The starting design is a 70-residue helical minibinder, and its target is a bacterial ester cyclase.

Target sequence: MQDEYLDDTPGARKDLFRRLIELYALGDVDALRPLVAADYVGHTAAGDRDWAEFRQSILNFHQIFEYAPDSFIVEDQFVEGDKVATRMTAHVRSRETGEAMTMIGINLAVIRGGQIREEWNTWEMVGSPAKDGEGAADNASLSVRGASTSG

Starting binder: SEEERERRREREKLEPEIAALMMMNGYSLETTRAILELLAELANGPNFQELIERDSVREIVDILLAEYRR

Folding the sequences together gives this model.
């Protein structure tokens, strides 16, 4: 039965990633562990993480935010070899203020042998360009301003 | 002042968004809280330009910009 999705088919790799984000949304790090390779590396904007650091980040996020029941939506997904690319939307809510937020993410994962071994991801806030346009977008709007005023 | 109250309301709306964005992109909870505290101090300052020109404030702004780009 554990061989049901085996042979590392493209379908099995996509299914594994979907299961990973379901468990991530539940905050069930114990159920996540067997799906994560012992030598896992997660690449983030803040640096590389091993499983222990990723596990703690999941727990910390769940203490402050909650996910809606269908909090992760896979918008698009494809597989090339052992790499799975996933475009997704995340719906989160602040536990303290009740504010709901929508984020979009792109993930590239290396999945082999029923486990994620390596991944890259990035996340952006949807419908909040004011945040992107205030502080960080001073640099980004200089770049965009140069492109948009080429007329 | 009315502008101070409006700025405070805008900041309170943005703090959960900033925290979620930072934490989803790999920043620790400790770093996230430190950044939010520094942003709040800078945003609440009566003269943001003068704060940036001080040695310590300029250094803090440089650190914040470096953290954002990482």
């Amino acid at each position: 039965m554990q061989d049901e999705y085996l042979d590392d088919t493209p379908g099995a790799r996509k299914d594994l990633f979907r299961r990973l984000i379901e468990l991530y949304a539940l905050g069930d790090v114990d159920a996540l562990r067997p799906l994560v390779a012992a030598d896992y590396v997660g690449h983030t904007a803040a640096g590389d993480r091993d499983w222990a650091e990723f596990r703690q980040s999941i727990l910390n996020f769940h203490q402050i935010f909650e996910y809606a029941p269908d909090s992760f939506i896979v918008e698009d997904q494809f597989v090339e070899g052992d790499k799975v690319a996933t475009r997704m939307t995340a719906h989160v809510r602040s536990r303290e203020t009740g504010e709901a937020m929508t984020m979009i993410g792109i993930n590239l994962a290396v999945i082999r042998g029923g486990q994620i071994r390596e991944e890259w991801n990035t996340w952006e806030m949807v419908g909040s360009p004011a945040k992107d346009g205030e502080g960080a977008a001073d640099n980004a709007s200089l770049s965009v301003r140069g492109a948009s005023t080429s007329g | 002042s009315e502008e101070e109250r409006e700025r405070r309301r805008e900041r309170e709306k943005l703090e959960p968004e900033i925290a979620a964005l930072m934490m989803m992109n790999g920043y620790s909870l400790e770093t996230t809280r430190a950044i939010l505290e520094l942003l709040a101090e800078l945003a609440n300052g009566p003269n943001f330009q003068e704060l940036i020109e001080r040695d310590s404030v300029r250094e803090i702004v440089d650190i914040l910009l470096a953290e954002y780009r990482r």

The binder lays its first helix across a largely hydrophobic surface. Its Pro16, Glu17, Ala19, Ala20, Leu21, Met23 and Met24 meet a patch that includes the target's Phe61, Phe65, Met101, Met103 and Trp123. Binder Asn25 hydrogen-bonds to the target backbone, with Tyr27 and Leu29 making further contacts. All structures and binding effects described here are computed rather than measured. Each variant is compared with the parent sequence, the best design up to that point, and substitutions are always in the binder.

## Pro16→Glu and Met24→Asn

Pro16 rests against the target's Met101, and Met24 against its Phe61, Met103 and Trp123. Replacing both is expected to hurt binding. The variant cannot be placed reliably, probably because polar side chains suit these greasy surroundings poorly, though either substitution could be responsible.

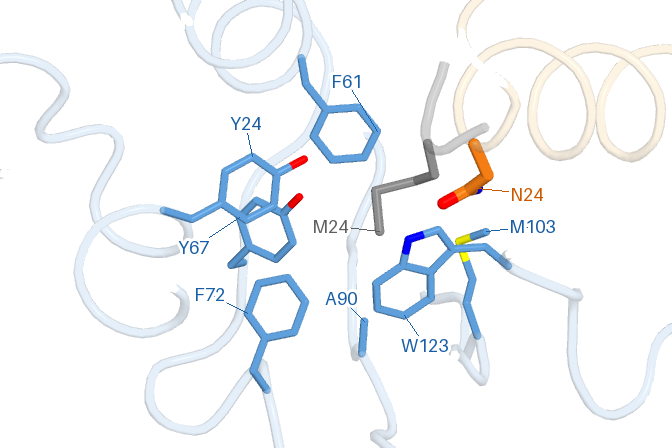
Met24→Asn overlaid on the parent's pose near target Phe61, Met103 and Trp123, with the old side chain gray, the new one orange and target residues blue. Dashes in these pictures mark polar contacts in a single prediction; a bond that most other predictions lack is treated as absent in the text.

## Ala43→Val

Ala43, in helix 2, has no consistent contact with the target. With valine, predicted affinity falls and the binding geometry becomes uncertain. Contacts do not explain this, but a β-branched residue may disturb the helix.

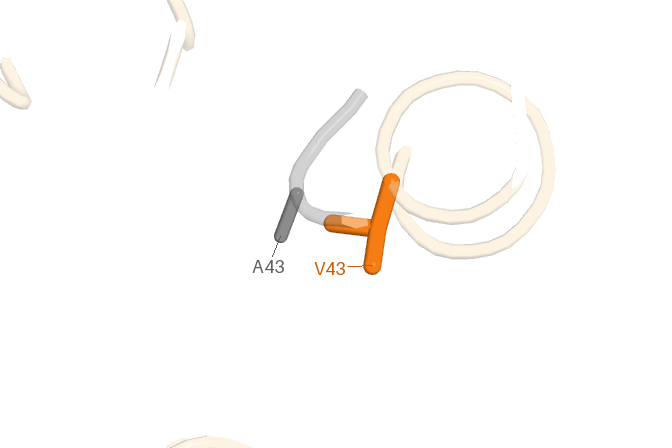
Ala43→Val, with no target residue close enough to draw.

## Leu29→Ala

Leu29, in helix 2, leans on the target's Ile64. Shortening it is predicted to diminish binding. No dependable pose emerges, perhaps because a methyl group cannot preserve that hydrophobic contact.

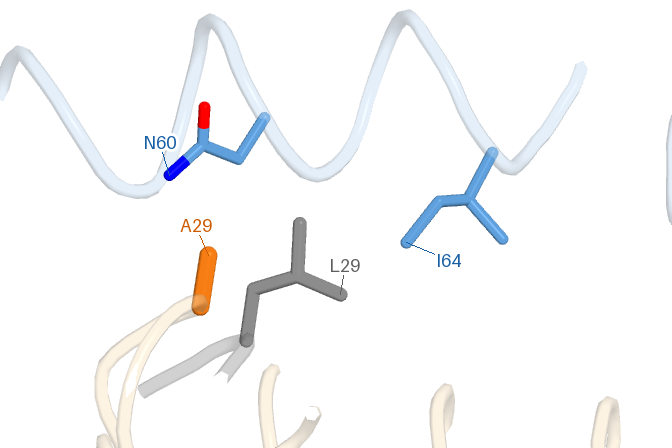
Leu29→Ala beside target Asn60 and Ile64.

## Glu17→Gly and Leu29→Val

Glu17 touches the target's Met101 and Met125 and hydrogen-bonds to its Ser128, although it lies near the like-charged Glu99. Leu29 contacts target Ile64. Predicted affinity drops for the pair, and the pose is unresolved. Glycine may loosen helix 1, or valine may fall short of Ile64.

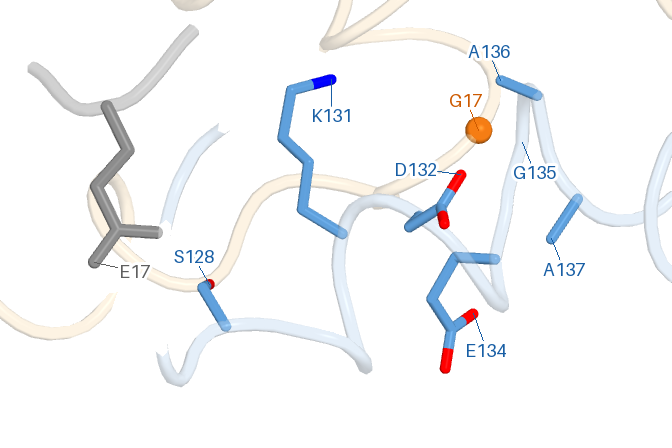
Glu17→Gly overlaid on the parent's pose near target Ser128 and Lys131.

## Pro46→Tyr

The loop residue Pro46 makes no lasting target contact. Tyrosine is expected to help, and this variant becomes the parent sequence. Tyr46 also stays clear of the target, but the binder's position changes, so removing proline's backbone constraint may act indirectly.

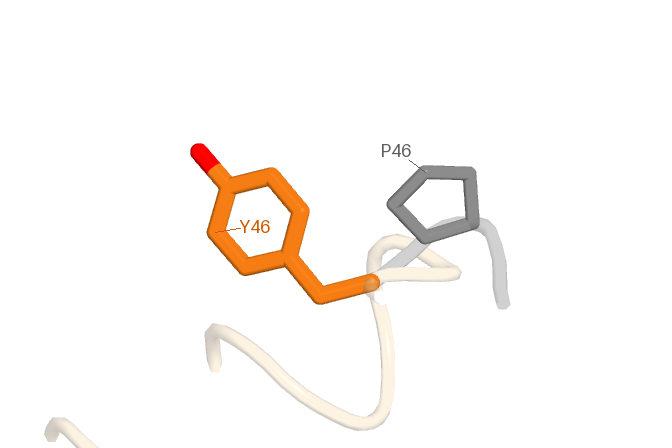
Pro46→Tyr, with the parent overlaid on the variant's pose and no target residue nearby.

## Asn25→Ile

Asn25, at the end of helix 1, forms a backbone-to-backbone hydrogen bond with the target's Ala45. It also hydrogen-bonds to target Thr122 and the backbone of Trp123, against which it rests. Predicted affinity falls sharply with isoleucine, leaving no convincing pose. A hydrocarbon side chain cannot replace the amide's hydrogen bonds and probably leaves their partners unsatisfied.

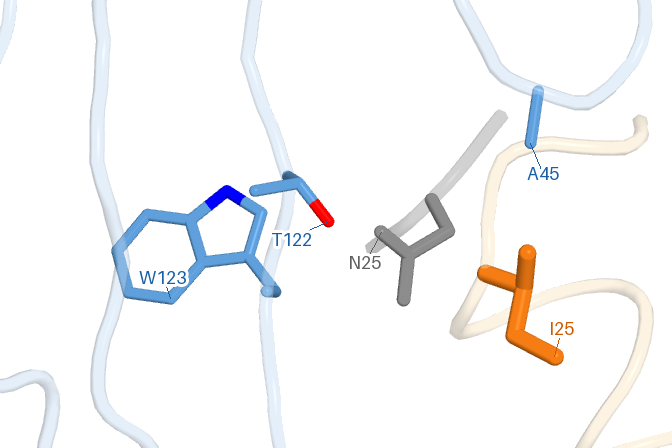
Asn25→Ile overlaid on the parent's pose beside target Ala45, Thr122 and Trp123.

## Leu29→Asn

Leu29 still lies against the target's Ile64. Asparagine is predicted to diminish binding greatly, and the complex cannot be modelled with confidence. Together with the alanine and valine variants, this suggests the position needs both reach and hydrophobicity.

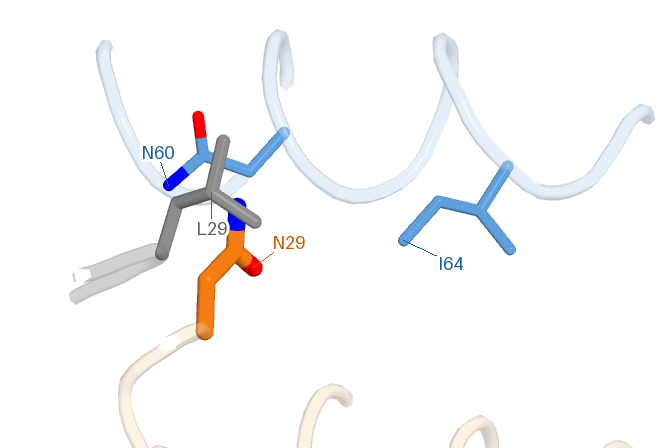
Leu29→Asn beside target Asn60 and Ile64.

## Glu37→Arg and Asp55→Tyr

Neither Glu37 in helix 2 nor Asp55 in a loop consistently touches the target. Predicted affinity rises substantially, and both substitutions enter the parent sequence.

Arg37 makes no steady contact, while Tyr55 grazes the target's Pro129 and Asp138. The binder resettles, and its Arg58 now lies against target Glu124, forming a salt bridge with it and a hydrogen bond to the Trp123 backbone. The new seating, or the loss of negative charge near an acidic target, may explain the gain, but the two substitutions' contributions cannot be separated here.

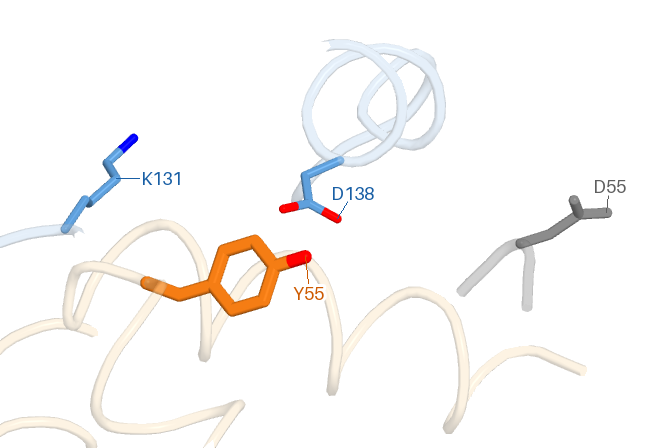
Asp55→Tyr near target Lys131 and Asp138, with the parent overlaid on the variant's pose.

## Glu41→Pro

Glu41, in helix 2, lies outside the interface. Proline leaves predicted affinity about the same and likewise makes no contact. Although proline often disrupts helices, it appears tolerated here. The parent sequence is kept.

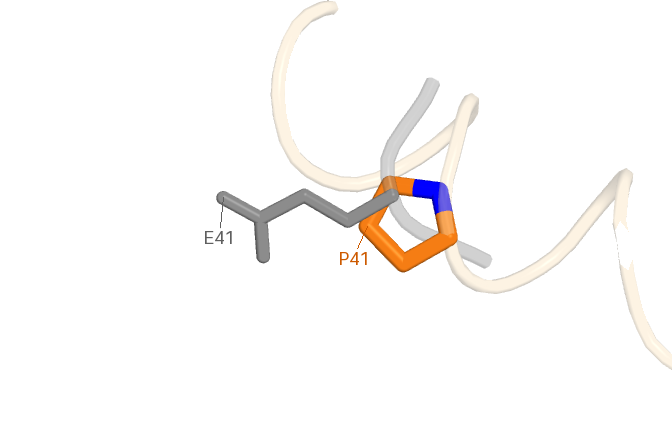
Glu41→Pro, with no target residue within drawing range.

## Glu41→Pro and Gly45→Glu

Like Glu41, the binder's loop residue Gly45 has no stable target contact. The pair is expected to make little difference. Neither new residue engages the target. The pose moves and binder Arg58 loses its hydrogen bond to target Trp123, suggesting that this bond is dispensable.

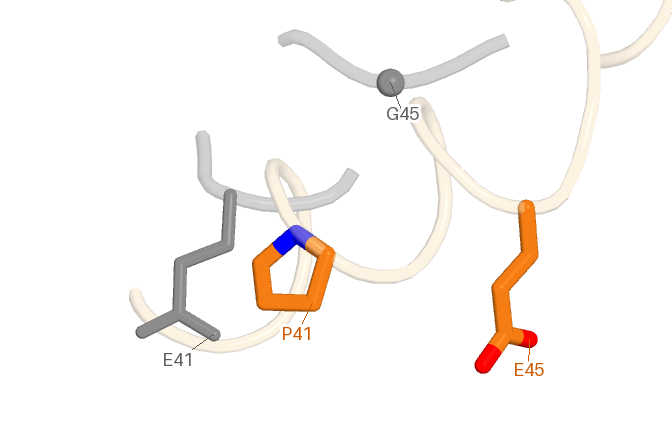
Gly45→Glu and Glu41→Pro, with the parent overlaid on the variant's pose and no target residue nearby.

## Ala20→Tyr and Arg58→His

Ala20 sits against the target's Phe65, while Arg58, in helix 4, engages its Glu124 and Trp123. Together these substitutions are expected to hurt.

Tyr20 reaches target Phe61, Phe65, Val92, Met101, Met103 and Met125 and hydrogen-bonds to the Ala90 backbone. However, His58 only brushes Trp123, and binder Ala19 and Leu21 lose contact with target Phe65 and Glu124, respectively. The bulky ring may wedge helix 1 out of place, though the lost salt bridge could also contribute.

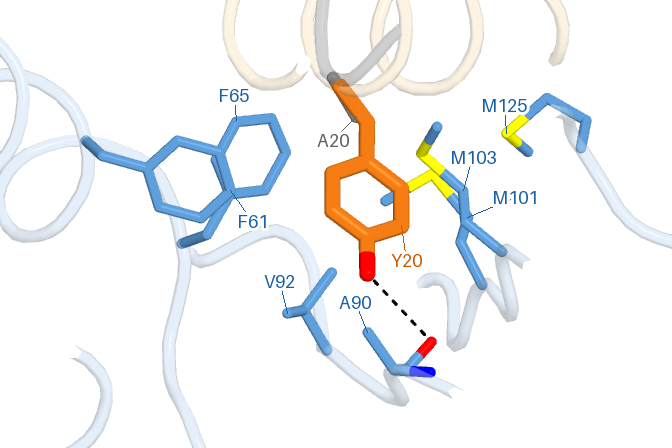
Ala20→Tyr among target Phe61, Phe65, Ala90, Val92, Met101, Met103 and Met125.

## Leu65→Met

The binder's Leu65, in helix 4, makes no regular target contact. Predicted affinity is essentially unchanged with methionine, a similarly hydrophobic residue that also stays off the interface. Binder Arg58 again loses its hydrogen bond to target Trp123 without evident cost.

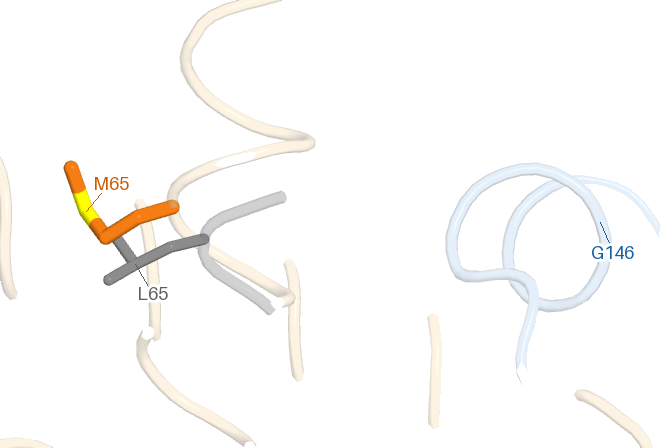
Leu65→Met near target Gly146.

## Glu53→Arg

Glu53, in helix 3, lightly touches the target's Lys131. Reversing its charge has little predicted effect. Arg53 skims target Ala130 and Lys131, contacts probably too marginal for charge to matter.

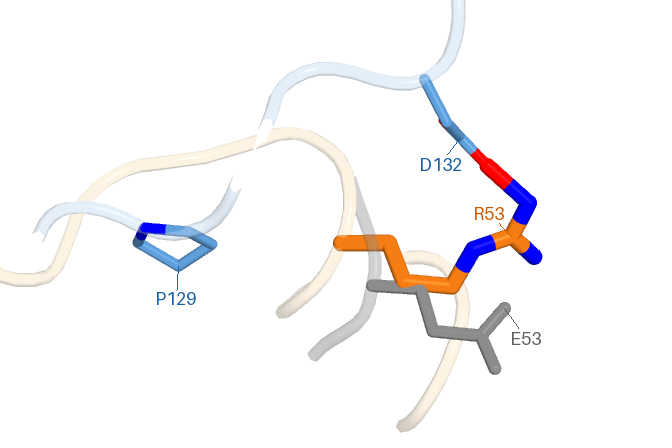
Glu53→Arg near target Pro129 and Asp132.

## Ala19→Glu

Ala19 contacts the target's Phe65. With glutamate, predicted affinity holds level. The binder adjusts its position and Glu19 keeps the contact, plausibly through its methylene groups while its charge stays in water.

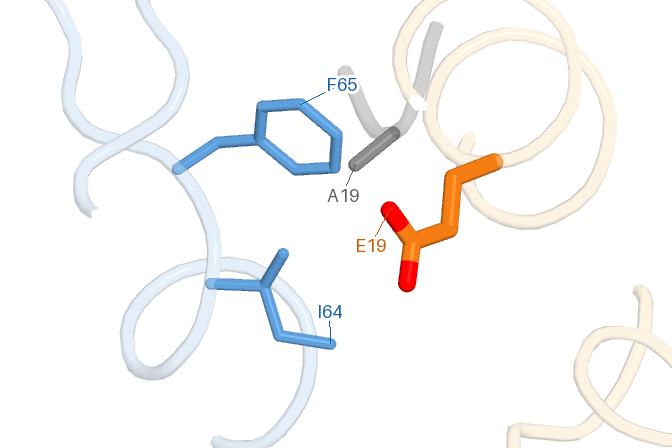
Ala19→Glu beside target Ile64 and Phe65.

## Arg54→Met and Arg58→His

Arg54, in helix 3, grazes the target's Asp138, and Arg58 binds its Glu124 and Trp123. Replacing both is expected to be roughly neutral. In the altered pose, Met54 has no steady partner and His58 only just reaches Trp123. The salt bridge thus seems expendable, making Tyr20 the likelier cause of the earlier decline.

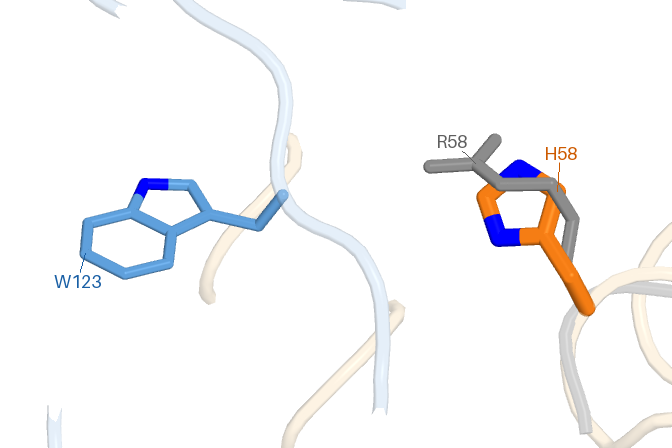
Arg58→His beside target Trp123, with the parent overlaid on the variant's pose.

## Tyr55→Leu

Tyr55 makes only glancing contact with the target's Pro129 and Asp138. Leucine is predicted to diminish binding severely. Leu55 has no persistent contact, the binder moves, and its Arg58 loses its interactions with target Trp123 and Glu124. Since Arg58 itself can be replaced, tyrosine may support the overall seating in a way that neither leucine nor aspartate does.

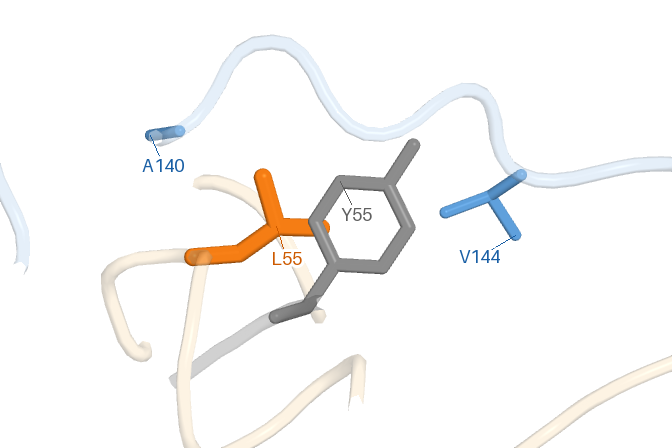
Tyr55→Leu near target Ala140 and Val144, with the parent overlaid on the variant's pose.

## Lys13→Gln

Lys13, in helix 1, just reaches the target's Glu99. Removing its charge leaves predicted affinity much as it was. Gln13 keeps the faint contact, and binder Pro16 gains one with target Ser94. Any attraction to Glu99 probably contributes little.

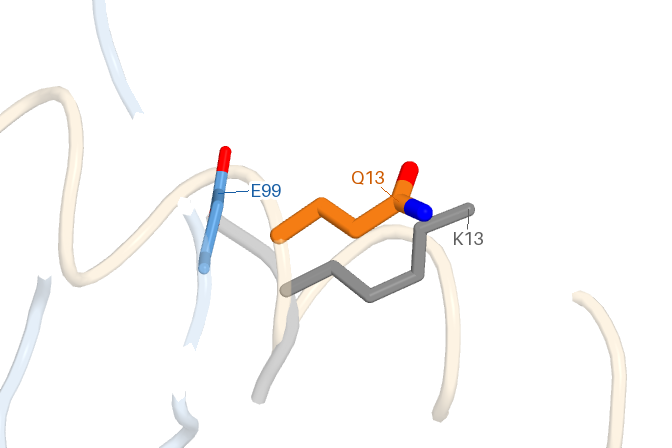
Lys13→Gln beside target Glu99.

## Arg58→Glu

Arg58 pairs with the target's Glu124 and hydrogen-bonds to its Trp123 backbone. Glutamate is expected neither to help nor to hurt appreciably. Glu58 stays against Glu124 despite their like charges and hydrogen-bonds to the backbone of target Met125, which may offset the repulsion.

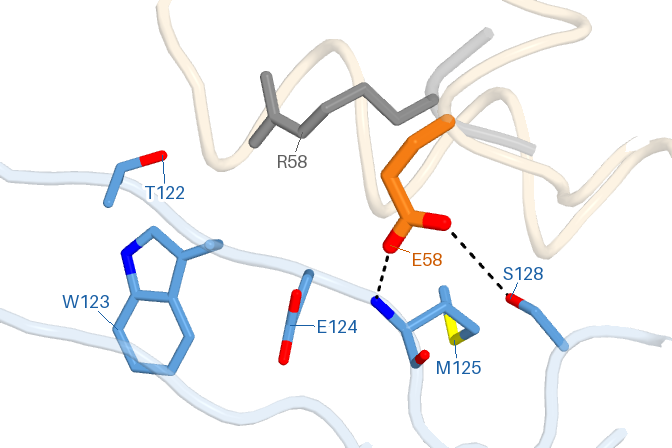
Arg58→Glu beside target Thr122, Trp123, Glu124, Met125 and Ser128.

## Gly26→Asn and Tyr27→Trp

In the loop after helix 1, Gly26 brushes the target's Thr44, Ala46 and Arg49, while Tyr27 rests on its Ala45 and Ala46. Predicted affinity falls steeply, and no reliable pose is found. The turn may need glycine's flexibility, or tryptophan may be too large. Either could displace the binder's neighboring Asn25.

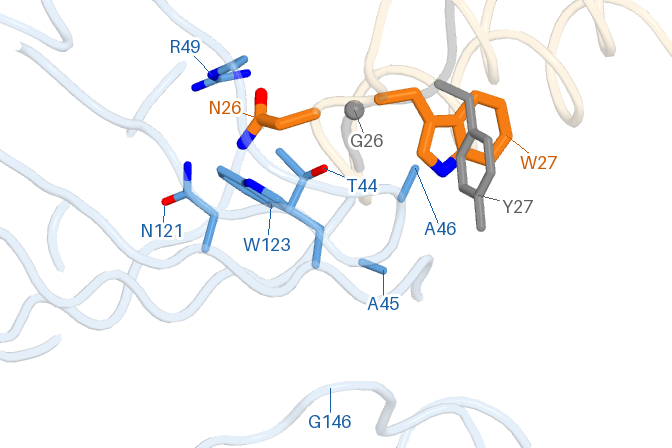
Gly26→Asn and Tyr27→Trp near target Thr44, Ala45, Ala46, Arg49 and Trp123.

## What the target asks of a binder

The best design carries Glu37→Arg, Pro46→Tyr and Asp55→Tyr. Its interface is modelled with confidence, and its predicted binding is far better than that of the starting design.

Final binder: SEEERERRREREKLEPEIAALMMMNGYSLETTRAILRLLAELANGYNFQELIERYSVREIVDILLAEYRR

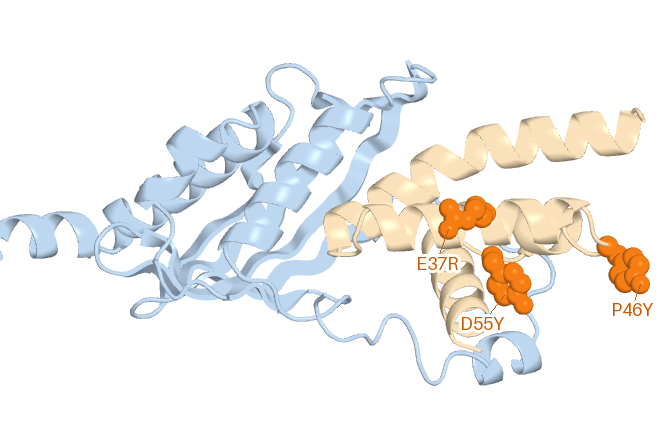
The final complex, with the target pale blue, the binder pale orange and side chains that differ from the start as orange spheres.

The predictions favor keeping the hydrophobic face of helix 1, including Pro16, Leu21, Met23 and Met24, against the target's Phe61, Met101, Met103 and Trp123, with a small residue at binder position 20 beside target Phe65. They favor a hydrogen-bonding Asn25 against target Ala45 and Trp123, an intact Gly26–Tyr27 loop, and a full-length leucine at 29 against target Ile64. The evidence at binder positions 16, 17, 20, 24, 26 and 27 comes only from paired substitutions, and Leu21 and Met23 are untested.

Beyond this core, the predictions prefer tyrosine at binder positions 46 and 55, with Arg37 retained but never tested alone. Positions 13, 19, 53 and 58 tolerate changes in charge, so little is expected from tuning these contacts. The changes to avoid are polar or shortened side chains at the central hydrophobic contacts, a nonpolar residue at 25, added bulk at 20 or in the 26–27 loop, valine at 43 and leucine at 55.